Client: The target is a CHRD domain-containing protein from Sinorhizobium: MPANDSAASGSGNITLDTDAKKLTWTVTSSGLSGEATAAHFHGPAAPGENASPVVDISKSIASGSAEITDQHLADLQSGKWYLNIHTAKFPDGEIRGQLEKAQ

The starting nanobody, numbered sequentially along its chain, is: QVQLQESGGGLVQPGGSLRLSCAASGRTSNPYSMSWFRQAPGKEREFVATAEFIDGGTFYADSVQGRFTVSRDNAKNTVYLQMNSLKPEDTAVYYCAIYGESYYGDWRYYWGQGTQVTVSS

Co-folded model of the target and the binder:
């Protein structure tokens, strides 16, 4: 995601079911320039690195679930997935945040 | 840079069908998916449908599930949106977009110009 001057922020919290290999997410955001038009989880990447998309969450950005592989699970547990949210004003992405396990 | 051109829009009566096409030219590294979005007057652009390149997966917004079908013709570098059982609320400018890796390694959408679909009696 290219740098931008948006004041928006957001976070993705996840729950992992290791037996079912299922990811559940809750995404919250604040200060977006408009409604989110698309969003993706990417990995594996540390903060400041880029990676390919893994899950397109555009159908249900605020919350949803997806099946994942063993490798996805390992990357998620090591904190190597990030969220990217796109809006009309910032079609290249308005916010990015590393995914964190729900408390 | 990849460039996209939509076609196939027009005026249709409720209950009718249209097929949109999106032709891609040029390139992007590691294209992930092609998607359709739409924007009605006075509303924000919204997700419609996606076709993923590698897994062949498709998924749809709830409002179009069961009525719209997205497909690809790799030989023609073209994605289609078959729209059936059209309703007045489907009236919008429809955009296709590729999600792919830029030269700088960022992942971004590359957008077409849009094609108007009007569903009206």
């Amino acid at each position: 995601m290219p740098a931008n001057d948006s004041a928006a922020s957001g976070s993705g919290n996840i729950t992992l079911d290791t037996d079912a290999k299922k990811l559940t997410w809750t995404v919250t955001s604040s200060g977006l320039s408009g409604e989110a038009t698309a969003a993706h989880f990417h990995g594996p990447a540390a903060p400041g690195e880029n990676a390919s998309p893994v899950v397109d969450i555009s159908k249900s950005i605020a919350s949803g679930s997806a099946e994942i592989t063993d490798q996805h699970l390992a990357d998620l547990q090591s904190g190597k997935w990030y969220l990217n949210i796109h809006t009309a004003k910032f079609p290249d992405g308005e916010i990015r945040g590393q995914l964190e396990k729900a408390q | 840079q990849v460039q996209l051109q939509e076609s196939g829009g027009g005026l249709v009566q409720p209950g009718g069908s249209l097929r949109l096409s999106c032709a891609a030219s040029g390139r992007t590294s590691n294209p992930y998916s092609m998607s359709w979005f739409r924007q009605a007057p006075g509303k924000e652009r919204e997700f419609v449908a996606t076709a993923e390149f590698i897994d062949g997966g498709t998924f749809y917004a709830d409002s179009v599930q069961g009525r719209f079908t997205v497909s690809r013709d790799n030989a023609k570098n073209t994605v289609y949106l078959q729209m059936n059982s059209l309703k007045p609320e489907d009236t919008a400018v429809y955009y296709c977009a590729i999600y792919g890796e830029s030269y700088y390694g960022d992942w971004r959408y590359y957008w077409g110009q849009g094609t108007q679909v009007t569903v009206s009696s």

All structures and binding outcomes here are predictions, with no measurements behind them.

Is the binder's W107→Y variant a poorer binder than the starting design?

Consultant: Yes, it is predicted to be far poorer. W107, in CDR3, rests against target H42, A51, S52 and P53 and hydrogen-bonds to the A51 backbone. With tyrosine, no reliable binding mode emerges. Its single ring probably cannot cover that patch while placing a hydrogen-bond donor where tryptophan does. The starting design remains the running best.

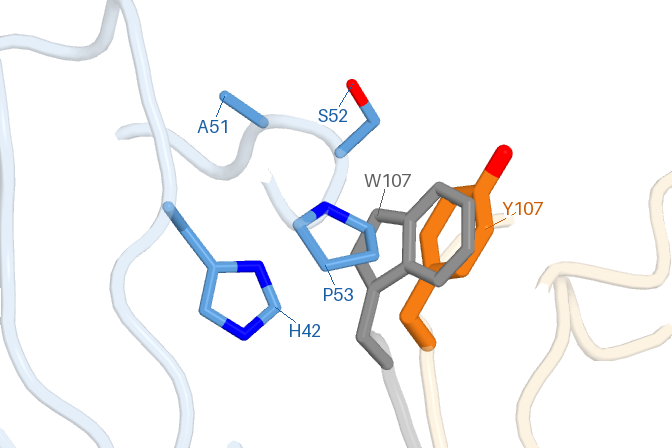
Binder W107→Y beside target H42, A51, S52 and P53, with the old side chain gray, the new one orange and target residues blue. Each close-up shows one of several predicted models, with close polar atoms joined by dashes; the text follows the consensus of the predictions, so the two can differ.

Client: How does F59→R affect recognition of the target?

Consultant: Predicted recognition improves. In CDR2, F59 lies against target D56. Arginine instead hydrogen-bonds to target S58 and the backbone of target T37, and lies along target S58 and K59. A long side chain with hydrogen-bond donors seems to suit this polar surface better than a phenyl ring.

Other contacts shift too. Binder T58 gains a backbone hydrogen bond to target K59, binder E44 meets target A88, and binder E52 comes close to the similarly negative target D56. Binder F37 leaves target A38, and binder F47 leaves target S58 and K59. This variant becomes the running best.

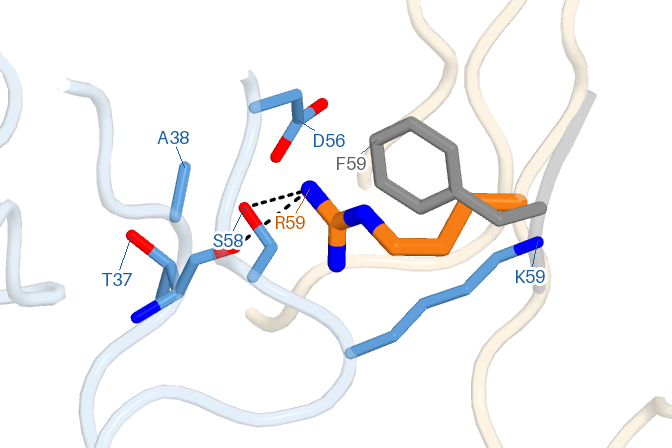
Binder F59→R with target T37, A38, D56, S58 and K59.

Client: Any binding penalty from Y32→F?

Consultant: Yes, a large predicted penalty. Y32, in CDR1, sits against target P53, and with phenylalanine the binder cannot be placed with confidence. Aromatic rings often pair well with proline, but this substitution keeps the ring and removes only the hydroxyl, so that contact alone does not explain the loss. Y32 stays.

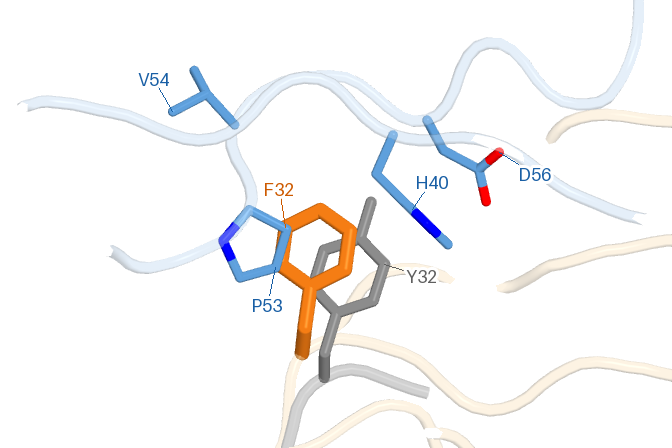
Binder Y32→F with target H40, P53, V54 and D56.

Client: Should Y99→G be considered a gain-of-binding variant?

Consultant: No, it is predicted to lose binding heavily. Y99, in CDR3, nestles among target H40, H42, P53 and H86. Glycine removes the whole side chain, and no convincing complex results. It probably leaves the histidine cluster uncovered and may also loosen the loop. The running best is unchanged.

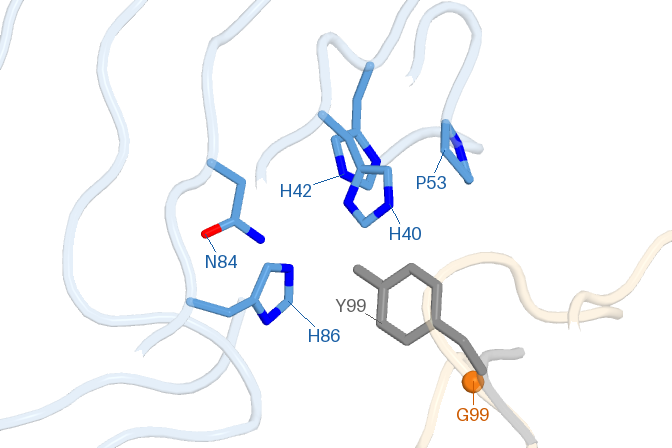
Binder Y99→G with target H40, H42, P53, N84 and H86.

Client: Is the Y99→N version a better binder than the running best?

Consultant: No, it is modelled as a much poorer binder, with no dependable placement on the target. Asparagine can hydrogen-bond to histidines in principle, but it is short and has no ring. The likely loss is tyrosine's broad face against the target's histidines and P53, so the binder keeps Y99.

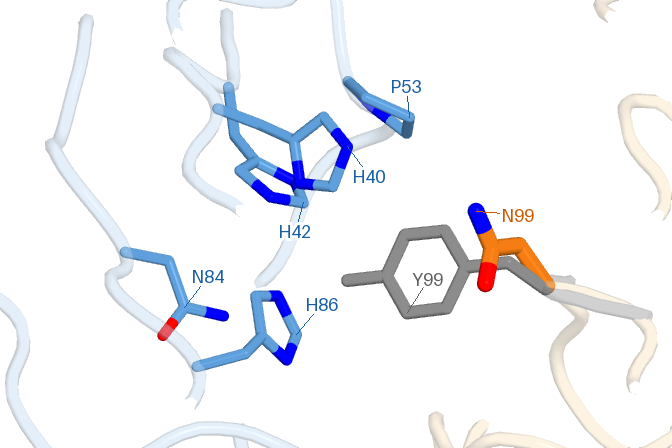
Binder Y99→N with target H40, H42, P53, N84 and H86.

Client: Is the variant combining Y32→N and R59→D a poorer binder than the running best?

Consultant: Yes, far poorer in the predictions. The binder gives up the ring that meets target P53 and the arginine that hydrogen-bonds to target T37 and S58, and its position becomes uncertain. Aspartate cannot donate those bonds and might be repelled by target D56. The substitutions come together, so their shares of the loss are unknown, and neither is kept.

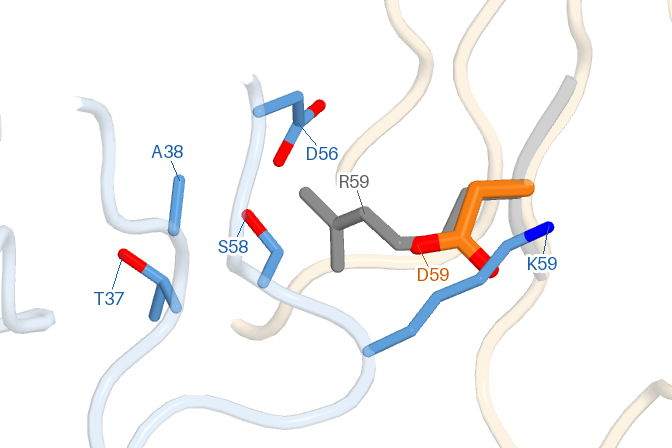
Binder R59→D with target T37, A38, D56, S58 and K59.

Client: What does W107→M do to recognition?

Consultant: Predicted recognition suffers badly, and no clear bound arrangement appears. Methionine is hydrophobic, but it has neither a flat ring to lay across target H42, A51, S52 and P53 nor a side-chain donor for the A51 backbone. Hydrophobicity alone seems insufficient here, and the binder retains W107.

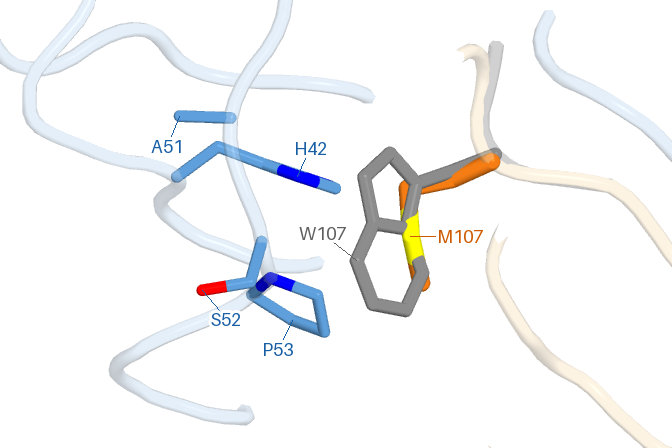
Binder W107→M with target H42, A51, S52 and P53.

Client: Any binding penalty from Y32→N together with Y109→D?

Consultant: Yes, the computed penalty is large. In the running best, binder Y32 touches target P53, while Y109 in CDR3 leans on target P91 and makes a backbone hydrogen bond to target D92. The variant has no trustworthy fit. Removing both rings from their proline partners could be costly, as could adding negative charge near target D92, but these effects cannot be separated. Both substitutions are dropped.

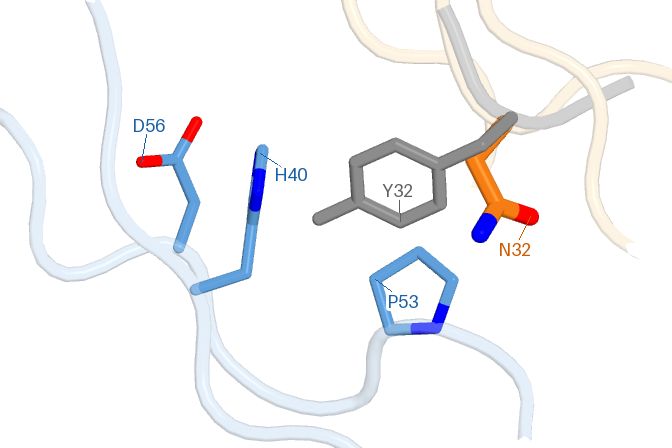
Binder Y32→N with target H40, P53 and D56.

Client: Should Y32→V with W107→H count as a gain-of-binding variant?

Consultant: No, predicted binding falls sharply, and the new contacts are too uncertain to describe. Both original binder residues touch target P53, and W107 also meets target H42, A51 and S52. Valine and histidine are smaller than the residues they replace and probably cover less of that surface. Either or both could be responsible, and neither goes forward.

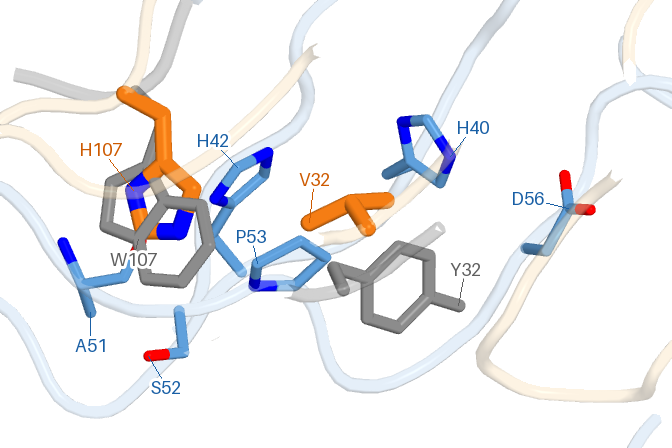
Binder Y32→V and W107→H with target H40, H42, A51, S52, P53 and D56.

Client: Is the T58→I version a better binder than the running best?

Consultant: No, it is predicted to be poorer. T58, in CDR2, makes a backbone hydrogen bond to target K59, whereas isoleucine holds no consistent contact. Isoleucine has the same backbone groups, so the effect is probably indirect, perhaps through how CDR2 sits.

Binder R59 trades its hydrogen bond to target T37 for a salt bridge with target D56, and binder E52 is no longer close to that aspartate. Binder E44 moves from target A88 to target E35, and binder F37 regains target A38. The more favorable charge pairing apparently does not offset the losses, so T58 stays.

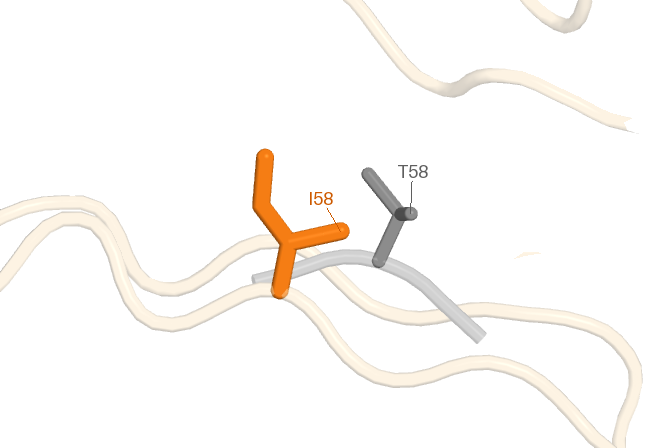
Binder T58→I, with no target residue close enough to be drawn.

Client: With R59 now in the binder, is the W107→Y variant poorer than the running best?

Consultant: Yes, it is again expected to bind far more poorly, with no credible docking. The binder's R59 does not make up for losing tryptophan's fit against target H42 and the target loop from A51 to P53. The preference for W107 holds in both backgrounds, and it stays.

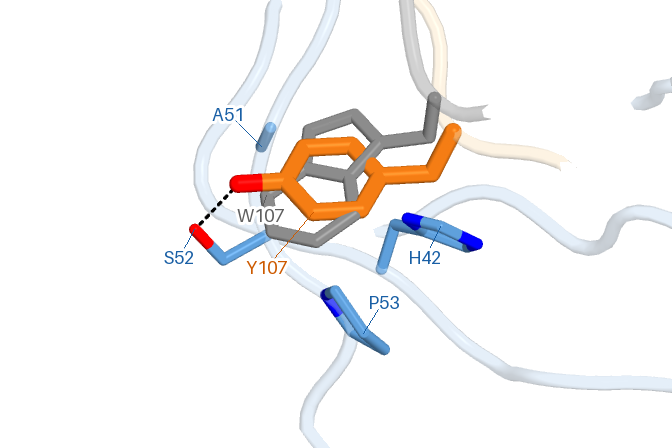
Binder W107→Y with target H42, A51, S52 and P53.

Client: How does Y32→V on its own affect recognition?

Consultant: Modelled recognition suffers greatly, and the binder finds no well-defined position. Short, branched valine probably cannot reproduce tyrosine's contact with target P53. This substitution is therefore damaging even with binder W107 intact, although that does not show W107→H to be harmless. The running best stands.

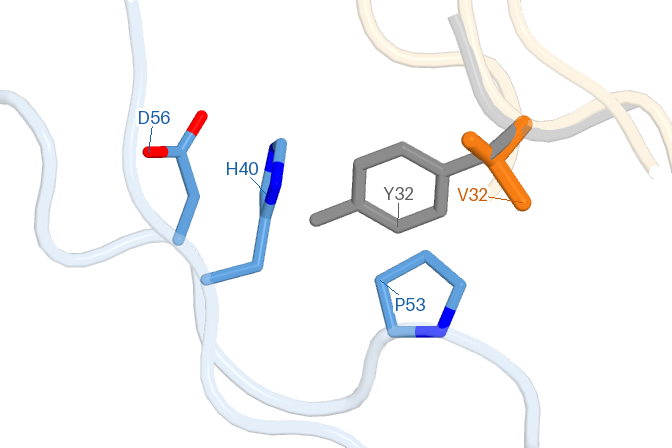
Binder Y32→V with target H40, P53 and D56.

Client: Any binding penalty from Y99→D?

Consultant: Yes, a severe predicted penalty, with no reliable complex. An acid might seem a good partner for target H40, H42 and H86, but histidines are often uncharged near neutral pH. Glycine, asparagine and aspartate all fare badly here, which suggests that the cluster and target P53 favor a large aromatic surface. Binder Y99 is retained.

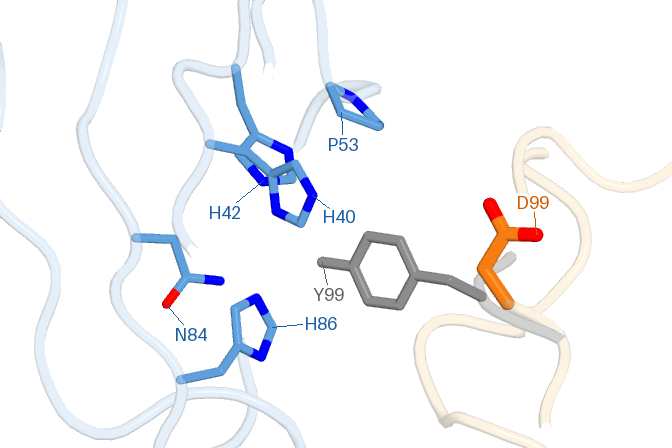
Binder Y99→D with target H40, H42, P53, N84 and H86.

Client: Should R108→K be considered a gain-of-binding variant?

Consultant: Yes, it gains predicted binding. At this CDR3 position, both arginine and lysine lie against target D92, keeping a positive charge beside an acid. Lysine's smaller charged tip may be easier to accommodate, but the contacts are unchanged and do not explain the gain. K108 joins R59 in the running best.

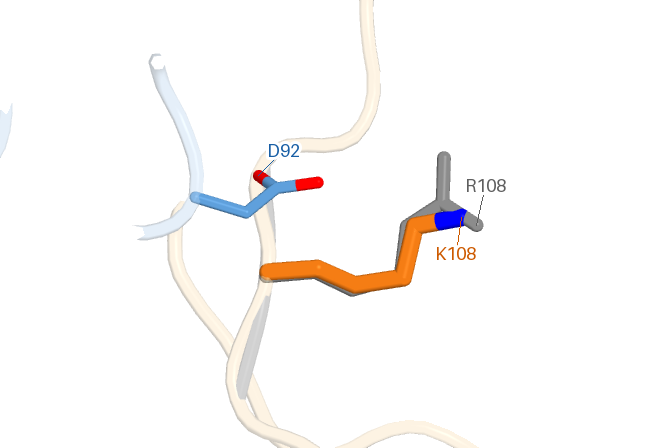
Binder R108→K with target D92.

Client: Is the version with Y32→W and E52→K a better binder than the running best?

Consultant: Yes, it is predicted to be the better binder. In CDR2, E52 places a negative charge near target D56, whereas K52 touches that aspartate and forms a salt bridge with it. Binder Y32 by now contacts target H40 as well as P53, and W32 keeps only the P53 contact. The binder's framework residue W111 also gains contact with target P91.

Turning repulsion into attraction is a plausible reason for the gain, and tryptophan preserves a ring beside the proline. Neither substitution appears alone, however, so neither can take the credit. Both enter the running best.

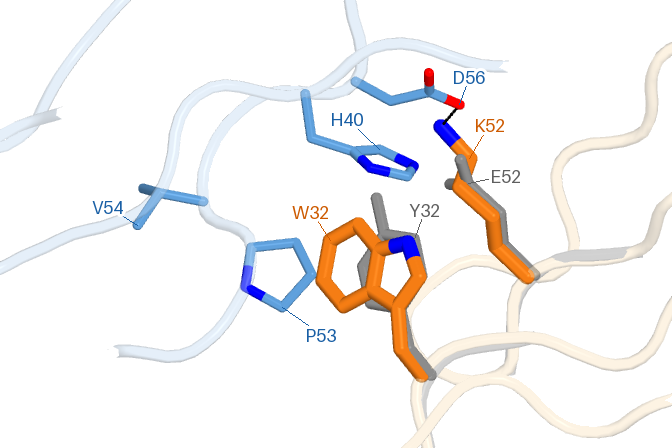
Binder Y32→W and E52→K with target H40, P53, V54 and D56.

Client: In this background, is the T58→I variant a poorer binder than the running best?

Consultant: Yes, it is computed to be far poorer. The backbone hydrogen bond to target K59 disappears again, and isoleucine makes no lasting contact in its place. Threonine may help hold this part of the binder in position, though the contacts do not explain why the penalty is larger here. T58 stays.

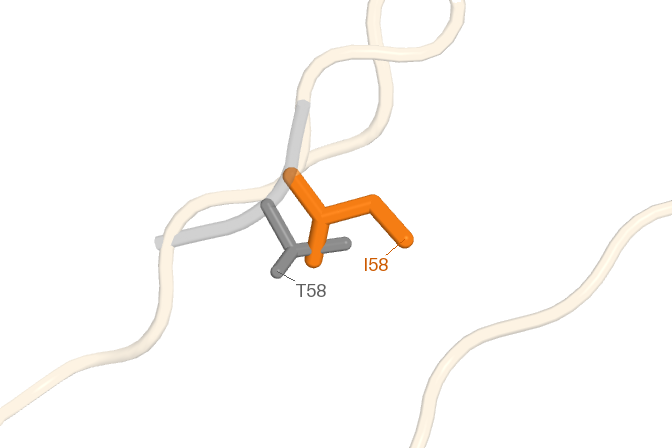
Binder T58→I, with no target residue near enough to show.

Client: Which design is best overall?

Consultant: The one carrying Y32→W, E52→K, F59→R and R108→K. It is predicted to bind far better than the starting design, and its interface is modelled with confidence. Its sequence is: QVQLQESGGGLVQPGGSLRLSCAASGRTSNPWSMSWFRQAPGKEREFVATAKFIDGGTRYADSVQGRFTVSRDNAKNTVYLQMNSLKPEDTAVYYCAIYGESYYGDWKYYWGQGTQVTVSS

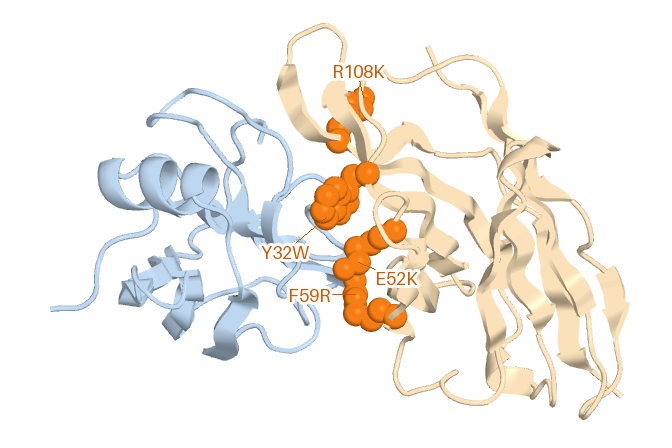
The whole final complex, with the target pale blue, the binder pale orange and the side chains from Y32→W, E52→K, F59→R and R108→K as orange spheres.

Client: What does this target want from a binder?

Consultant: The predictions favor an aromatic core around target P53. Binder Y99 also covers target H40, H42 and H86, while binder W107 spans target H42 and A51 to P53 and hydrogen-bonds to that loop's backbone. Binder position 32 does well with tyrosine, or with tryptophan alongside K52, hinting that it needs a ring bearing a polar group.

Around that core, they favor binder K52 opposite target D56, binder R59 reaching the target's T37 backbone, and binder T58 with its backbone bond to target K59. Binder K108 sits by target D92, with binder Y109 and W111 against target P91.

They argue against small residues at binder position 99, tyrosine or methionine at 107, phenylalanine or valine at 32, and isoleucine at 58. Acids at binder positions 52, 59 and 109 also look unfavorable near the target's aspartates, though that evidence comes only from paired substitutions.